# Antibody Fv designs against a Vibrio pyridoxamine 5-phosphate oxidase

A tryptophan, the only one in the target sequence, stood on a helix among hydrophobic and charged neighbours. The target was pyridoxamine 5-phosphate oxidase from Vibrio, possibly a single domain of it, and the binder was an antibody Fv.

Target sequence: MSINLSTLPANEKNKIELDKQASFLVWKLREAKAVPDEIDQQAAKIVDDAEKASFLESVDKYKRVMGVA

Starting Fv: VH: EVQLVESGGGLVQPGGSLRLSCAASGLTFDGHFVRWVRQAPGKGLEWVSLIQFEGFIQYADSVKGRFIISRHNSKNILYLQMNSLRAEDTAVYFCARDIFAGIIDVWGQGTAVTVSA VL: DIQLTQSPSFLSASVGDRVTITCRASQGIDNDLAWYQQKPGRAPKLLIYAASTLQSGVPSRFSGSGSGTVFTLTISSLQPEDFATYYCQQDYALRITFGQGTKLEIK

Co-folded model of the target and the binder:
């Protein structure tokens, strides 16, 4: 059966969205369309500690796989 | 309901070309990695290519320089242009969306490509 | 690329059996491993990701464990609909790779 993102639990939906935000930000860093300060700026907007940790984990993964320092 | 539908498979001679299409319904490709994965008859799964953003594309070494992944101007259609086809390219080709840069949550039903004299 | 080797390649079992399939990675991949089920003529279906997280809608008789280089998929009580080929897949790298598959057949 197919998966509909609108039917996932809210915490899992938030992590998926944060992962997409992380991948886009790291891609911008790779393309020199953003500066490293933007990682901390975006993390600071995340109130929930678990979600902030998830976002930062995603950023670290995408830096590794996209070759960004 | 989320669906991916591949088309464009068929029989082609070695050295020939085919273009595969993948149409999405009930989902957008927005911000996700989208992949082509193939499976030769009686064999396992092999990743072929990925695309996420205009400039973020990767290919398996076995197809690099021969296959071109792209998006049509419509944002819910994905293409795989296959050139200089070889017998070892014979497979069912699946379109796949991933949600965490490698976790594939949606697969299409596949389109068969046969490369034979 | 990261190689994944599954064992066994072929498994014969009866309804109600507990079965275990092993996936070994050629390097450490943390918990970045997924399991898929594929029936003949069908697309693969995601069962487990992040080594042990069950995908929504997958029966609880399926479970995954492991980290680093060795991972297992377990079916606690085999059902008739579980006869299929199972693949592990690493997502540690964007260049994802799959195990060679384990065909599970009815005894």
């Amino acid at each position: 059966m197919s998966i509909n993102l609108s039917t996932l639990p809210a915490n899992e939906k938030n992590k998926i969205e944060l992962d997409k935000q992380a991948s886009f930000l790291v891609w911008k860093l790779r393309e020199a369309k953003a500066v490293p300060d933007e990682i901390d700026q975006q993390a600071a907007k995340i109130v929930d500690d678990a979600e902030k940790a998830s976002f930062l984990e995603s950023v670290d993964k995408y830096k590794r796989v996209m070759g960004v320092a | 309901e989320v669906q991916l539908v591949e088309s464009g498979g068929g029989l082609v001679q070695p050295g020939g070309s085919l273009r595969l299409s993948c149409a999405a319904s009930g989902l957008t490709f927005d911000g996700h990695f989208v992949r082509w994965v193939r499976q030769a008859p009686g064999k396992g799964l092999e990743w072929v290519s990925l695309i996420q953003f205009e400039g973020f594309i990767q290919y398996a070494d076995s197809v690099k320089g021969r296959f071109i992944i792209s998006r049509h101007n419509s944002k819910n259609i994905l293409y795989l242009q296959m050139n200089s086809l070889r017998a070892e390219d014979t497979a069912v080709y699946f379109c796949a969306r991933d949600i965490f840069a490698g976790i594939i949550d949606v697969w299409g039903q596949g389109t068969a490509v046969t490369v034979s004299a | 690329d990261i190689q994944l080797t599954q064992s066994p390649s072929f498994l014969s079992a009866s309804v109600g059996d507990r079965v275990t399939i092993t996936c070994r990675a050629s390097q450490g991949i943390d918990n970045d491993l997924a399991w898929y089920q594929q029936k003949p003529g069908r697309a693969p279906k995601l069962l487990i990701y992040a080594a042990s997280t069950l995908q929504s809608g997958v029966p609880s008789r399926f479970s995954g464990s492991g980290s680093g280089t060795v991972f297992t998929l377990t079916i606690s009580s085999l059902q008739p609909e579980d006869f299929a080929t199972y693949y592990c897949q690493q997502d540690y790298a964007l260049r994802i790779t799959f195990g060679q598959g384990t065909k599970l057949e009815i005894k």

Every structure and every change in binding came from computation, not measurement. Binder residues are marked HC (heavy chain) or LC (light chain) and numbered sequentially along each chain, without an antibody numbering scheme; unmarked residues belong to the target. Each design was made from the incumbent, the best design so far, and compared with it. The first incumbent was the starting Fv, which had no reliable placement on the target.

## 1. HC Gly31Thr

With HC Gly31Thr in CDR-H1, the Fv was predicted to bind worse. Threonine added a branched hydroxyl side chain to a flexible position, but neither version docked convincingly, so no contact explained the loss.

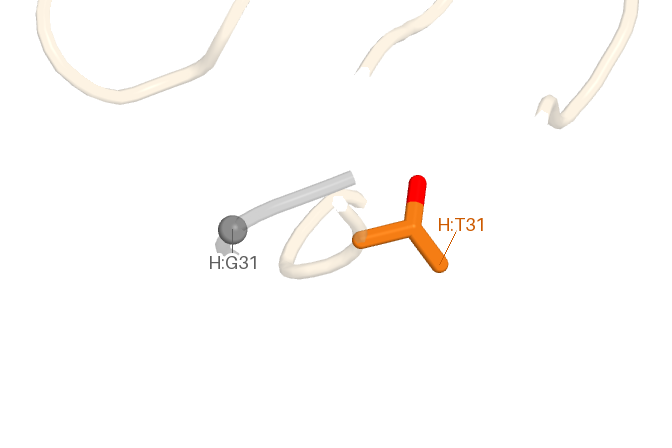
HC Gly31Thr, with the old binder laid onto the new pose, the old side chain gray and the new one orange; target residues, blue in these close-ups, are too distant to appear here. In every panel, a dashed line is a polar contact in that particular model; only those that persist from model to model count as bonds in the text.

## 2. HC Phe53Gly, HC Gly55Ser and LC Tyr49Met

Combining HC Phe53Gly, HC Gly55Ser and LC Tyr49Met lowered predicted affinity. Aromatic rings disappeared from CDR-H2 and the LC framework, and CDR-H2 gained a hydroxyl. The pose remained uncertain.

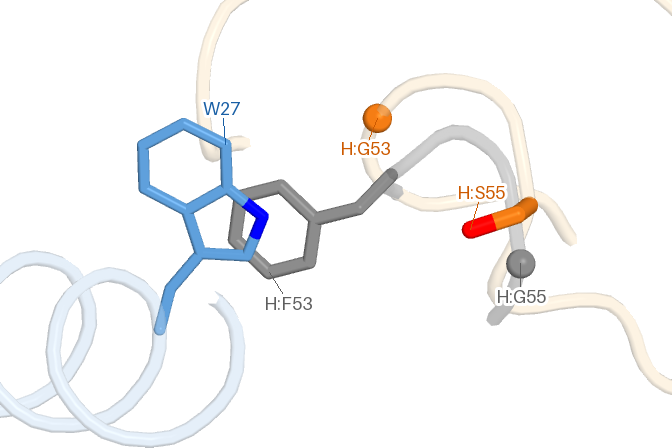
HC Phe53Gly and HC Gly55Ser with Trp27, the old binder laid onto the new pose.

## 3. HC Phe53Gly, HC Ala101Val and LC Ala93Gly

The modelled interface deteriorated with HC Phe53Gly, HC Ala101Val and LC Ala93Gly. CDR-H3 gained bulk while CDR-H2 and CDR-L3 lost side chains, without producing a dependable pose.

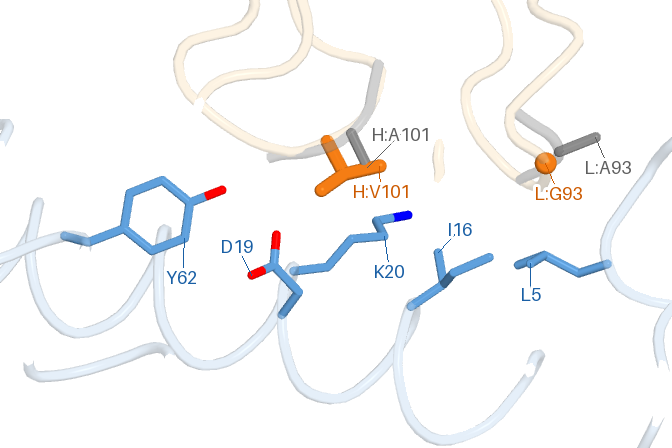
HC Ala101Val and LC Ala93Gly with Leu5, Ile16, Asp19, Lys20 and Tyr62, the old binder laid onto the new pose.

## 4. HC Phe53Trp, LC Gln55His and LC Tyr92Asp

HC Phe53Trp, LC Gln55His and LC Tyr92Asp left predicted affinity about the same. A larger ring in CDR-H2, an imidazole in CDR-L2 and an acid in CDR-L3 did not settle the docking, and none was kept.

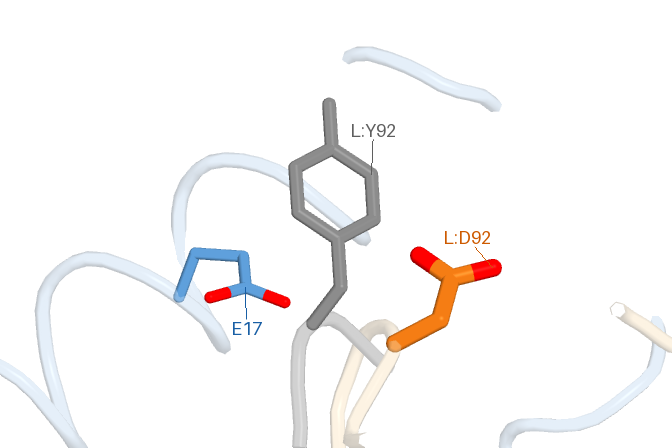
LC Tyr92Asp with Glu17, the old binder laid onto the new pose.

## 5. HC Phe53Asn

On its own, HC Phe53Asn was predicted to weaken binding. Trading the ring for a small amide may have removed useful hydrophobic surface, although no trustworthy contacts supported that inference.

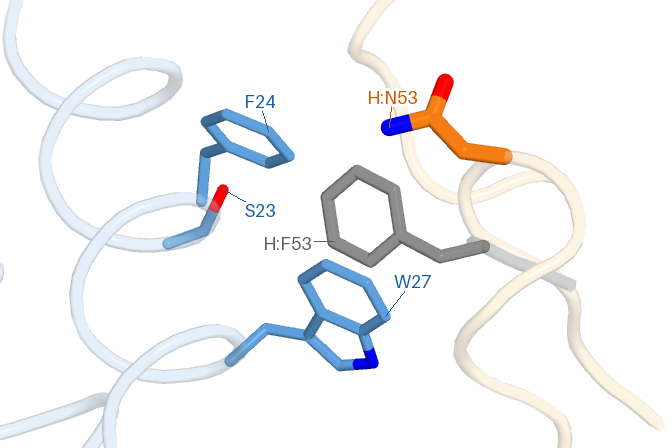
HC Phe53Asn with Ser23, Phe24 and Trp27.

## 6. HC Phe53Asn, HC Phe56Tyr and LC Ala93Gly

Predicted affinity was lower for HC Phe53Asn together with HC Phe56Tyr and LC Ala93Gly. An extra hydroxyl in CDR-H2 and a more flexible CDR-L3 did not rescue the asparagine, and the placement stayed unresolved.

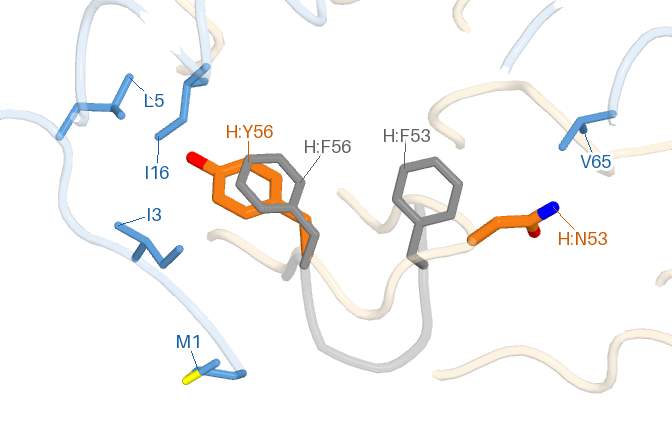
HC Phe56Tyr and HC Phe53Asn with Met1, Ile3, Leu5, Ile16 and Val65, the old binder laid onto the new pose.

## 7. HC Phe56Arg

HC Phe56Arg gave a design predicted to bind worse. This CDR-H2 position perhaps suited a neutral ring better than a flexible cation, but the model was too uncertain to show why.

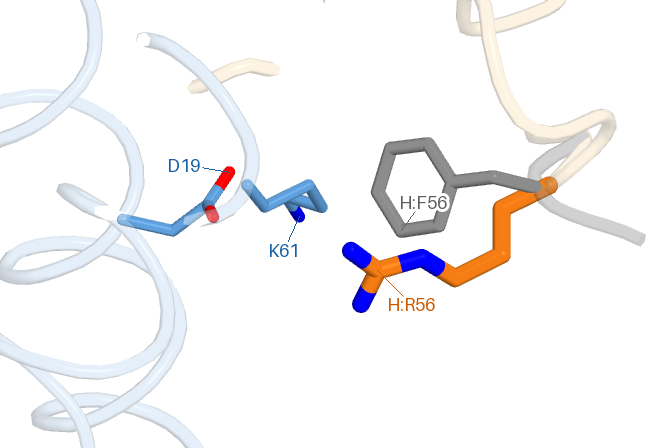
HC Phe56Arg with Asp19 and Lys61, the old binder laid onto the new pose.

## 8. HC Phe33Ala, HC Phe53Tyr and HC Phe56Tyr

With HC Phe33Ala, HC Phe53Tyr and HC Phe56Tyr, the modelled interface deteriorated. CDR-H1 lost a ring and the CDR-H2 rings became more polar. Still without a credible pose, the starting Fv remained the incumbent.

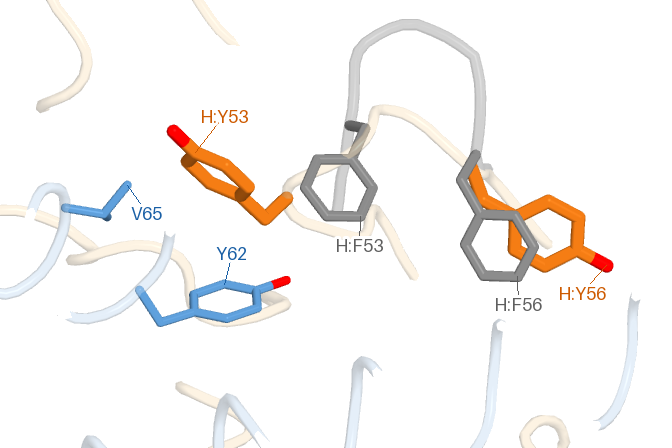
HC Phe56Tyr and HC Phe53Tyr with Tyr62 and Val65, the old binder laid onto the new pose.

## 9. LC Gln55Leu

LC Gln55Leu in CDR-L2 raised predicted affinity. The Fv now took a defined position, with the leucine resting against Ile3 in the target's N-terminal loop. Replacing a polar amide beside that hydrophobic residue plausibly helped the pose settle. This design became the incumbent.

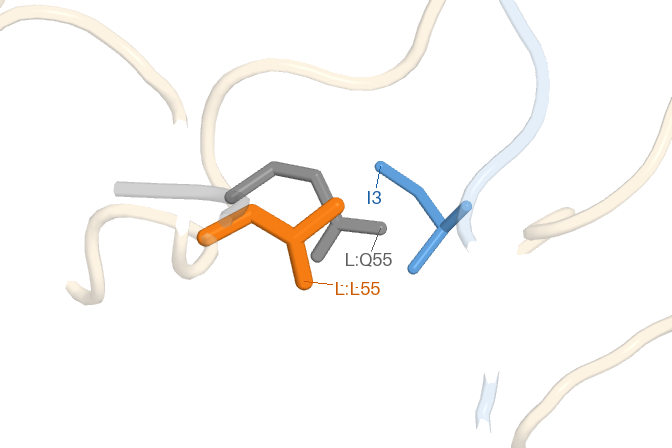
LC Gln55Leu with Ile3.

## 10. HC Phe56Asp, HC Val106Ser and LC Leu94His

The design carrying HC Phe56Asp, HC Val106Ser and LC Leu94His was predicted to bind far worse. In the incumbent, HC Phe56 lay against Trp27, Arg30 and Met66, LC Leu94 met Val65, and HC Val106 grazed Ser2 and Ile3. Once all three turned polar, the defined pose vanished. Lost hydrophobic packing was a likely cause, though no single substitution could be blamed.

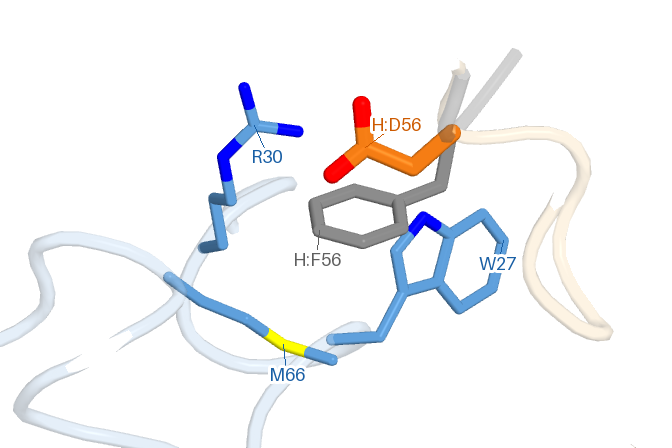
HC Phe56Asp with Trp27, Arg30 and Met66, the variant laid onto the earlier design's pose.

## 11. HC Gly31Thr, HC Phe53Leu and LC Asp32Glu

Predicted affinity fell sharply with HC Gly31Thr, HC Phe53Leu and LC Asp32Glu. HC Phe53 had covered Ser23, Phe24 and Trp27, while HC Gly31 had only brushed Lys20 and Ser23, and LC Asp32 had just reached Arg64. The variant no longer docked reliably, and the old contacts did not explain so large a loss from such modest changes.

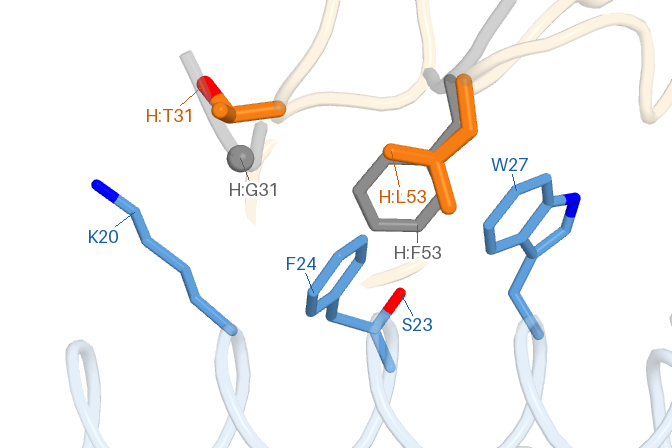
HC Phe53Leu and HC Gly31Thr with Lys20, Ser23, Phe24 and Trp27.

## 12. HC Phe100Tyr, LC Asp30Arg and LC Asp32Glu

The modelled interface improved with HC Phe100Tyr, LC Asp30Arg and LC Asp32Glu. In CDR-H3, the tyrosine kept the phenylalanine's packing against Lys15, Ile16 and Asp19. In CDR-L1, the longer LC Glu32 lay along Lys61 and formed salt bridges with Lys61 and Arg64. LC Arg30, replacing an aspartate with no lasting contact, brought a like charge near Arg64. HC Asp105 also gained contact with Ile3.

The salt bridges may have outweighed that repulsion, but the glutamate was not tested alone and had also appeared in design 11. All three substitutions were carried forward.

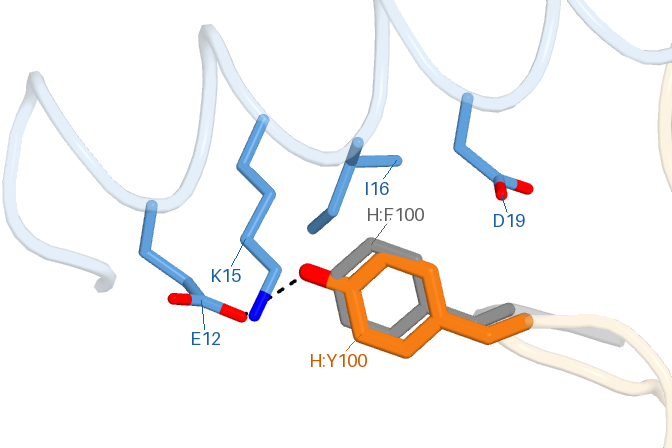
HC Phe100Tyr with Glu12, Lys15, Ile16 and Asp19.

## 13. HC Gly31Arg

HC Gly31Arg was predicted to bind worse than the incumbent. The arginine reached Phe24, whereas the glycine had only skimmed Lys20 and Ser23. A long cation close to Lys20 may have cost more than the added packing returned.

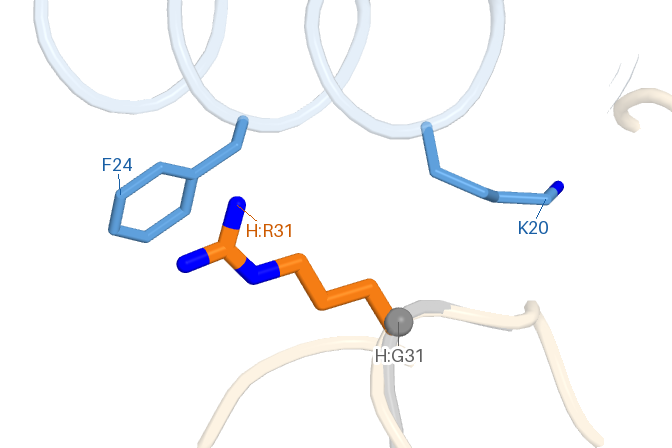
HC Gly31Arg with Lys20 and Phe24.

## 14. LC Leu55Gly

After LC Leu55Gly, predicted affinity was essentially unchanged. The leucine's contact with Ile3 disappeared, but neighbouring LC Ser56 moved against that residue and perhaps compensated. The leucine thus seemed dispensable in this background, though it stayed in the incumbent.

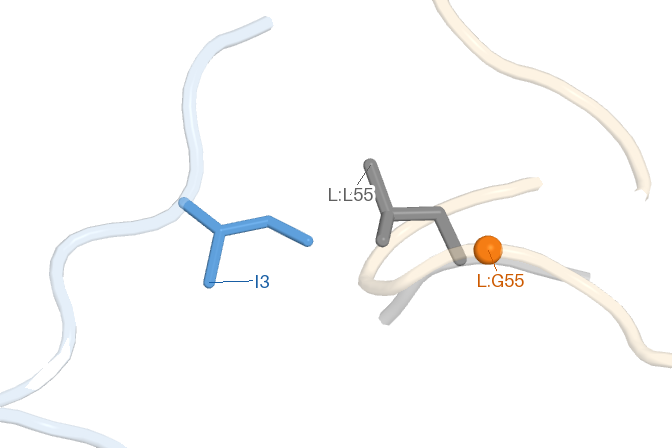
LC Leu55Gly with Ile3.

## 15. LC Tyr49Lys

The framework substitution LC Tyr49Lys gave higher predicted affinity. The tyrosine had made only marginal contact with Glu12, whereas the lysine formed a salt bridge with it. Elsewhere, the HC Gly31 backbone hydrogen-bonded to Ser23, and HC His32 gained packing and a hydrogen bond with Asp19. Packing was lost between HC Phe56 and Trp27, HC Asp105 and Ile3, and LC Glu32 and Lys61.

The gain could therefore have come from charge pairing, the wider rearrangement, or both. The lysine entered the incumbent.

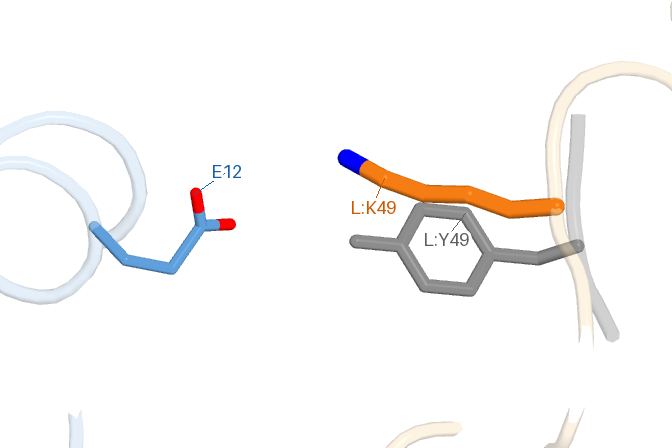
LC Tyr49Lys with Glu12.

## 16. HC Gly31Thr, HC Phe53Leu and HC Gly55Ser

Together, HC Gly31Thr, HC Phe53Leu and HC Gly55Ser were predicted to bind better. HC Thr31 kept the backbone hydrogen bond to Ser23, added hydrogen bonds to Ser23 and the Lys20 backbone, and nestled against Phe24. HC Leu53 preserved the packing on Phe24 and Trp27. HC Ser55 hydrogen-bonded to Trp27, where glycine had merely grazed Arg30. Hydrogen bonds from HC Gln52 to Ser23 and from the HC Ala101 backbone to Lys61 were lost.

Small hydroxyl side chains appeared to suit this helix face. Yet each substitution had featured in a poorer design (1, 2 or 11), so the benefit probably depended on the combination or the altered background. All three were kept.

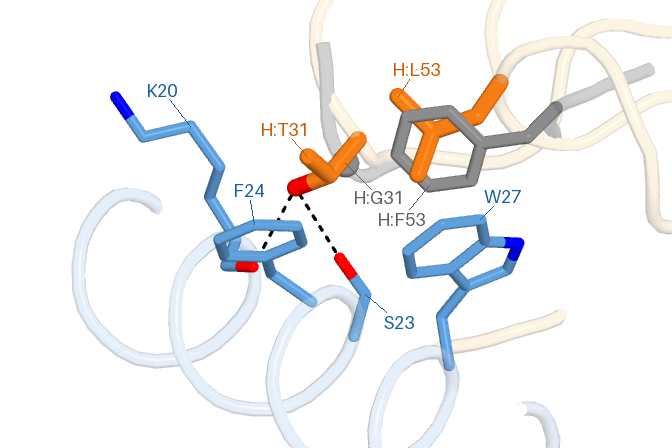
HC Gly31Thr and HC Phe53Leu with Lys20, Ser23, Phe24 and Trp27.

## 17. HC Thr31Val, LC Glu32Trp and LC Tyr92Val

With HC Thr31Val, LC Glu32Trp and LC Tyr92Val, the modelled interface deteriorated severely. HC Val31 touched Lys20 and Phe24 but lost the threonine's hydrogen bonds. LC Trp32 lay against Lys61 and Arg64 without the salt bridges, and LC Val92 kept its backbone bond to Arg64 but lost the ring's packing. HC His32 also let go of Asp19 and the Lys20 backbone.

New hydrogen bonds from HC Gln52 to Ser23, and from the CDR-H3 backbone to Lys61 and Tyr62, evidently did not compensate. The lost polar contacts probably mattered, though their shares could not be separated.

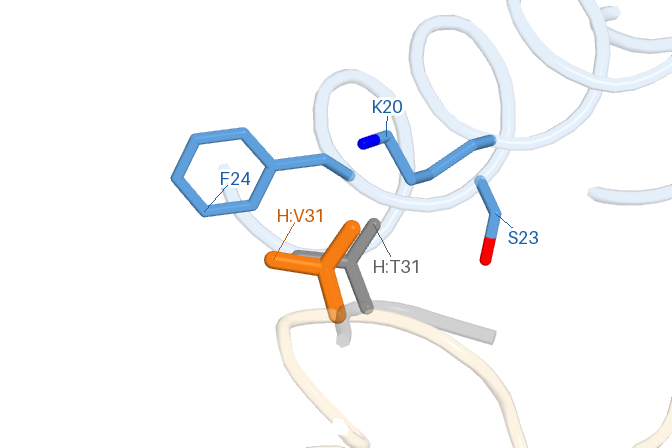
HC Thr31Val with Lys20, Ser23 and Phe24.

## What the target wanted

Design 16 was the best overall, with a confidently modelled interface and far higher predicted affinity than the start. It carried HC Gly31Thr, HC Phe53Leu, HC Gly55Ser, HC Phe100Tyr, LC Asp30Arg, LC Asp32Glu, LC Tyr49Lys and LC Gln55Leu.

Final Fv: VH: EVQLVESGGGLVQPGGSLRLSCAASGLTFDTHFVRWVRQAPGKGLEWVSLIQLESFIQYADSVKGRFIISRHNSKNILYLQMNSLRAEDTAVYFCARDIYAGIIDVWGQGTAVTVSA VL: DIQLTQSPSFLSASVGDRVTITCRASQGIRNELAWYQQKPGRAPKLLIKAASTLLSGVPSRFSGSGSGTVFTLTISSLQPEDFATYYCQQDYALRITFGQGTKLEIK

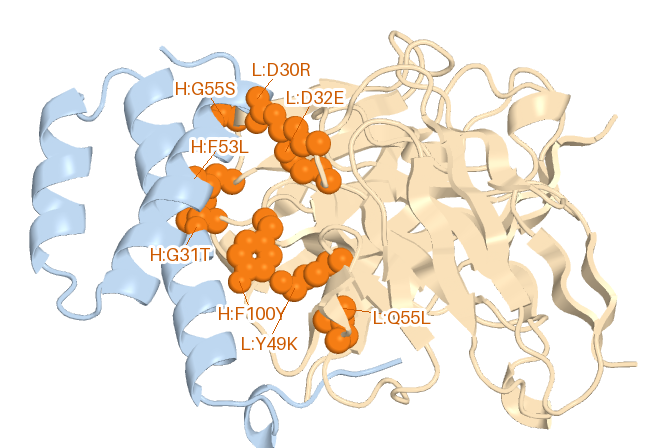
The whole final complex, with the target pale blue, the binder pale orange and side chains that differ from the start as orange spheres.

Along the helix bearing Trp27, the predictions favored hydrogen-bonding side chains beside hydrophobic ones. HC Thr31 and HC His32 engaged Asp19, Lys20 and Ser23, HC Ser55 bonded to Trp27, and HC Leu53 covered Phe24 and Trp27. HC Ile99 and HC Tyr100 packed against Ile16.

On the C-terminal helix, they favored acids, LC Glu32 and LC Asp91, facing the basic patch of Lys61 and Arg64, with LC Tyr92 alongside. Nonpolar HC Phe33, HC Phe56, HC Ala101 and LC Leu94 covered Tyr62, Val65 and Met66 between them. HC Val2 and HC Val106 held the N-terminal region. LC Lys49 and LC Leu55 each improved the prediction when introduced, although neither was among the final model's contacts.

The predictions argued against arginine at HC 31 or HC 56 and asparagine at HC 53. They also disfavored combinations that made the hydrophobic contacts polar, or that traded hydrogen bonds and salt bridges for nonpolar packing.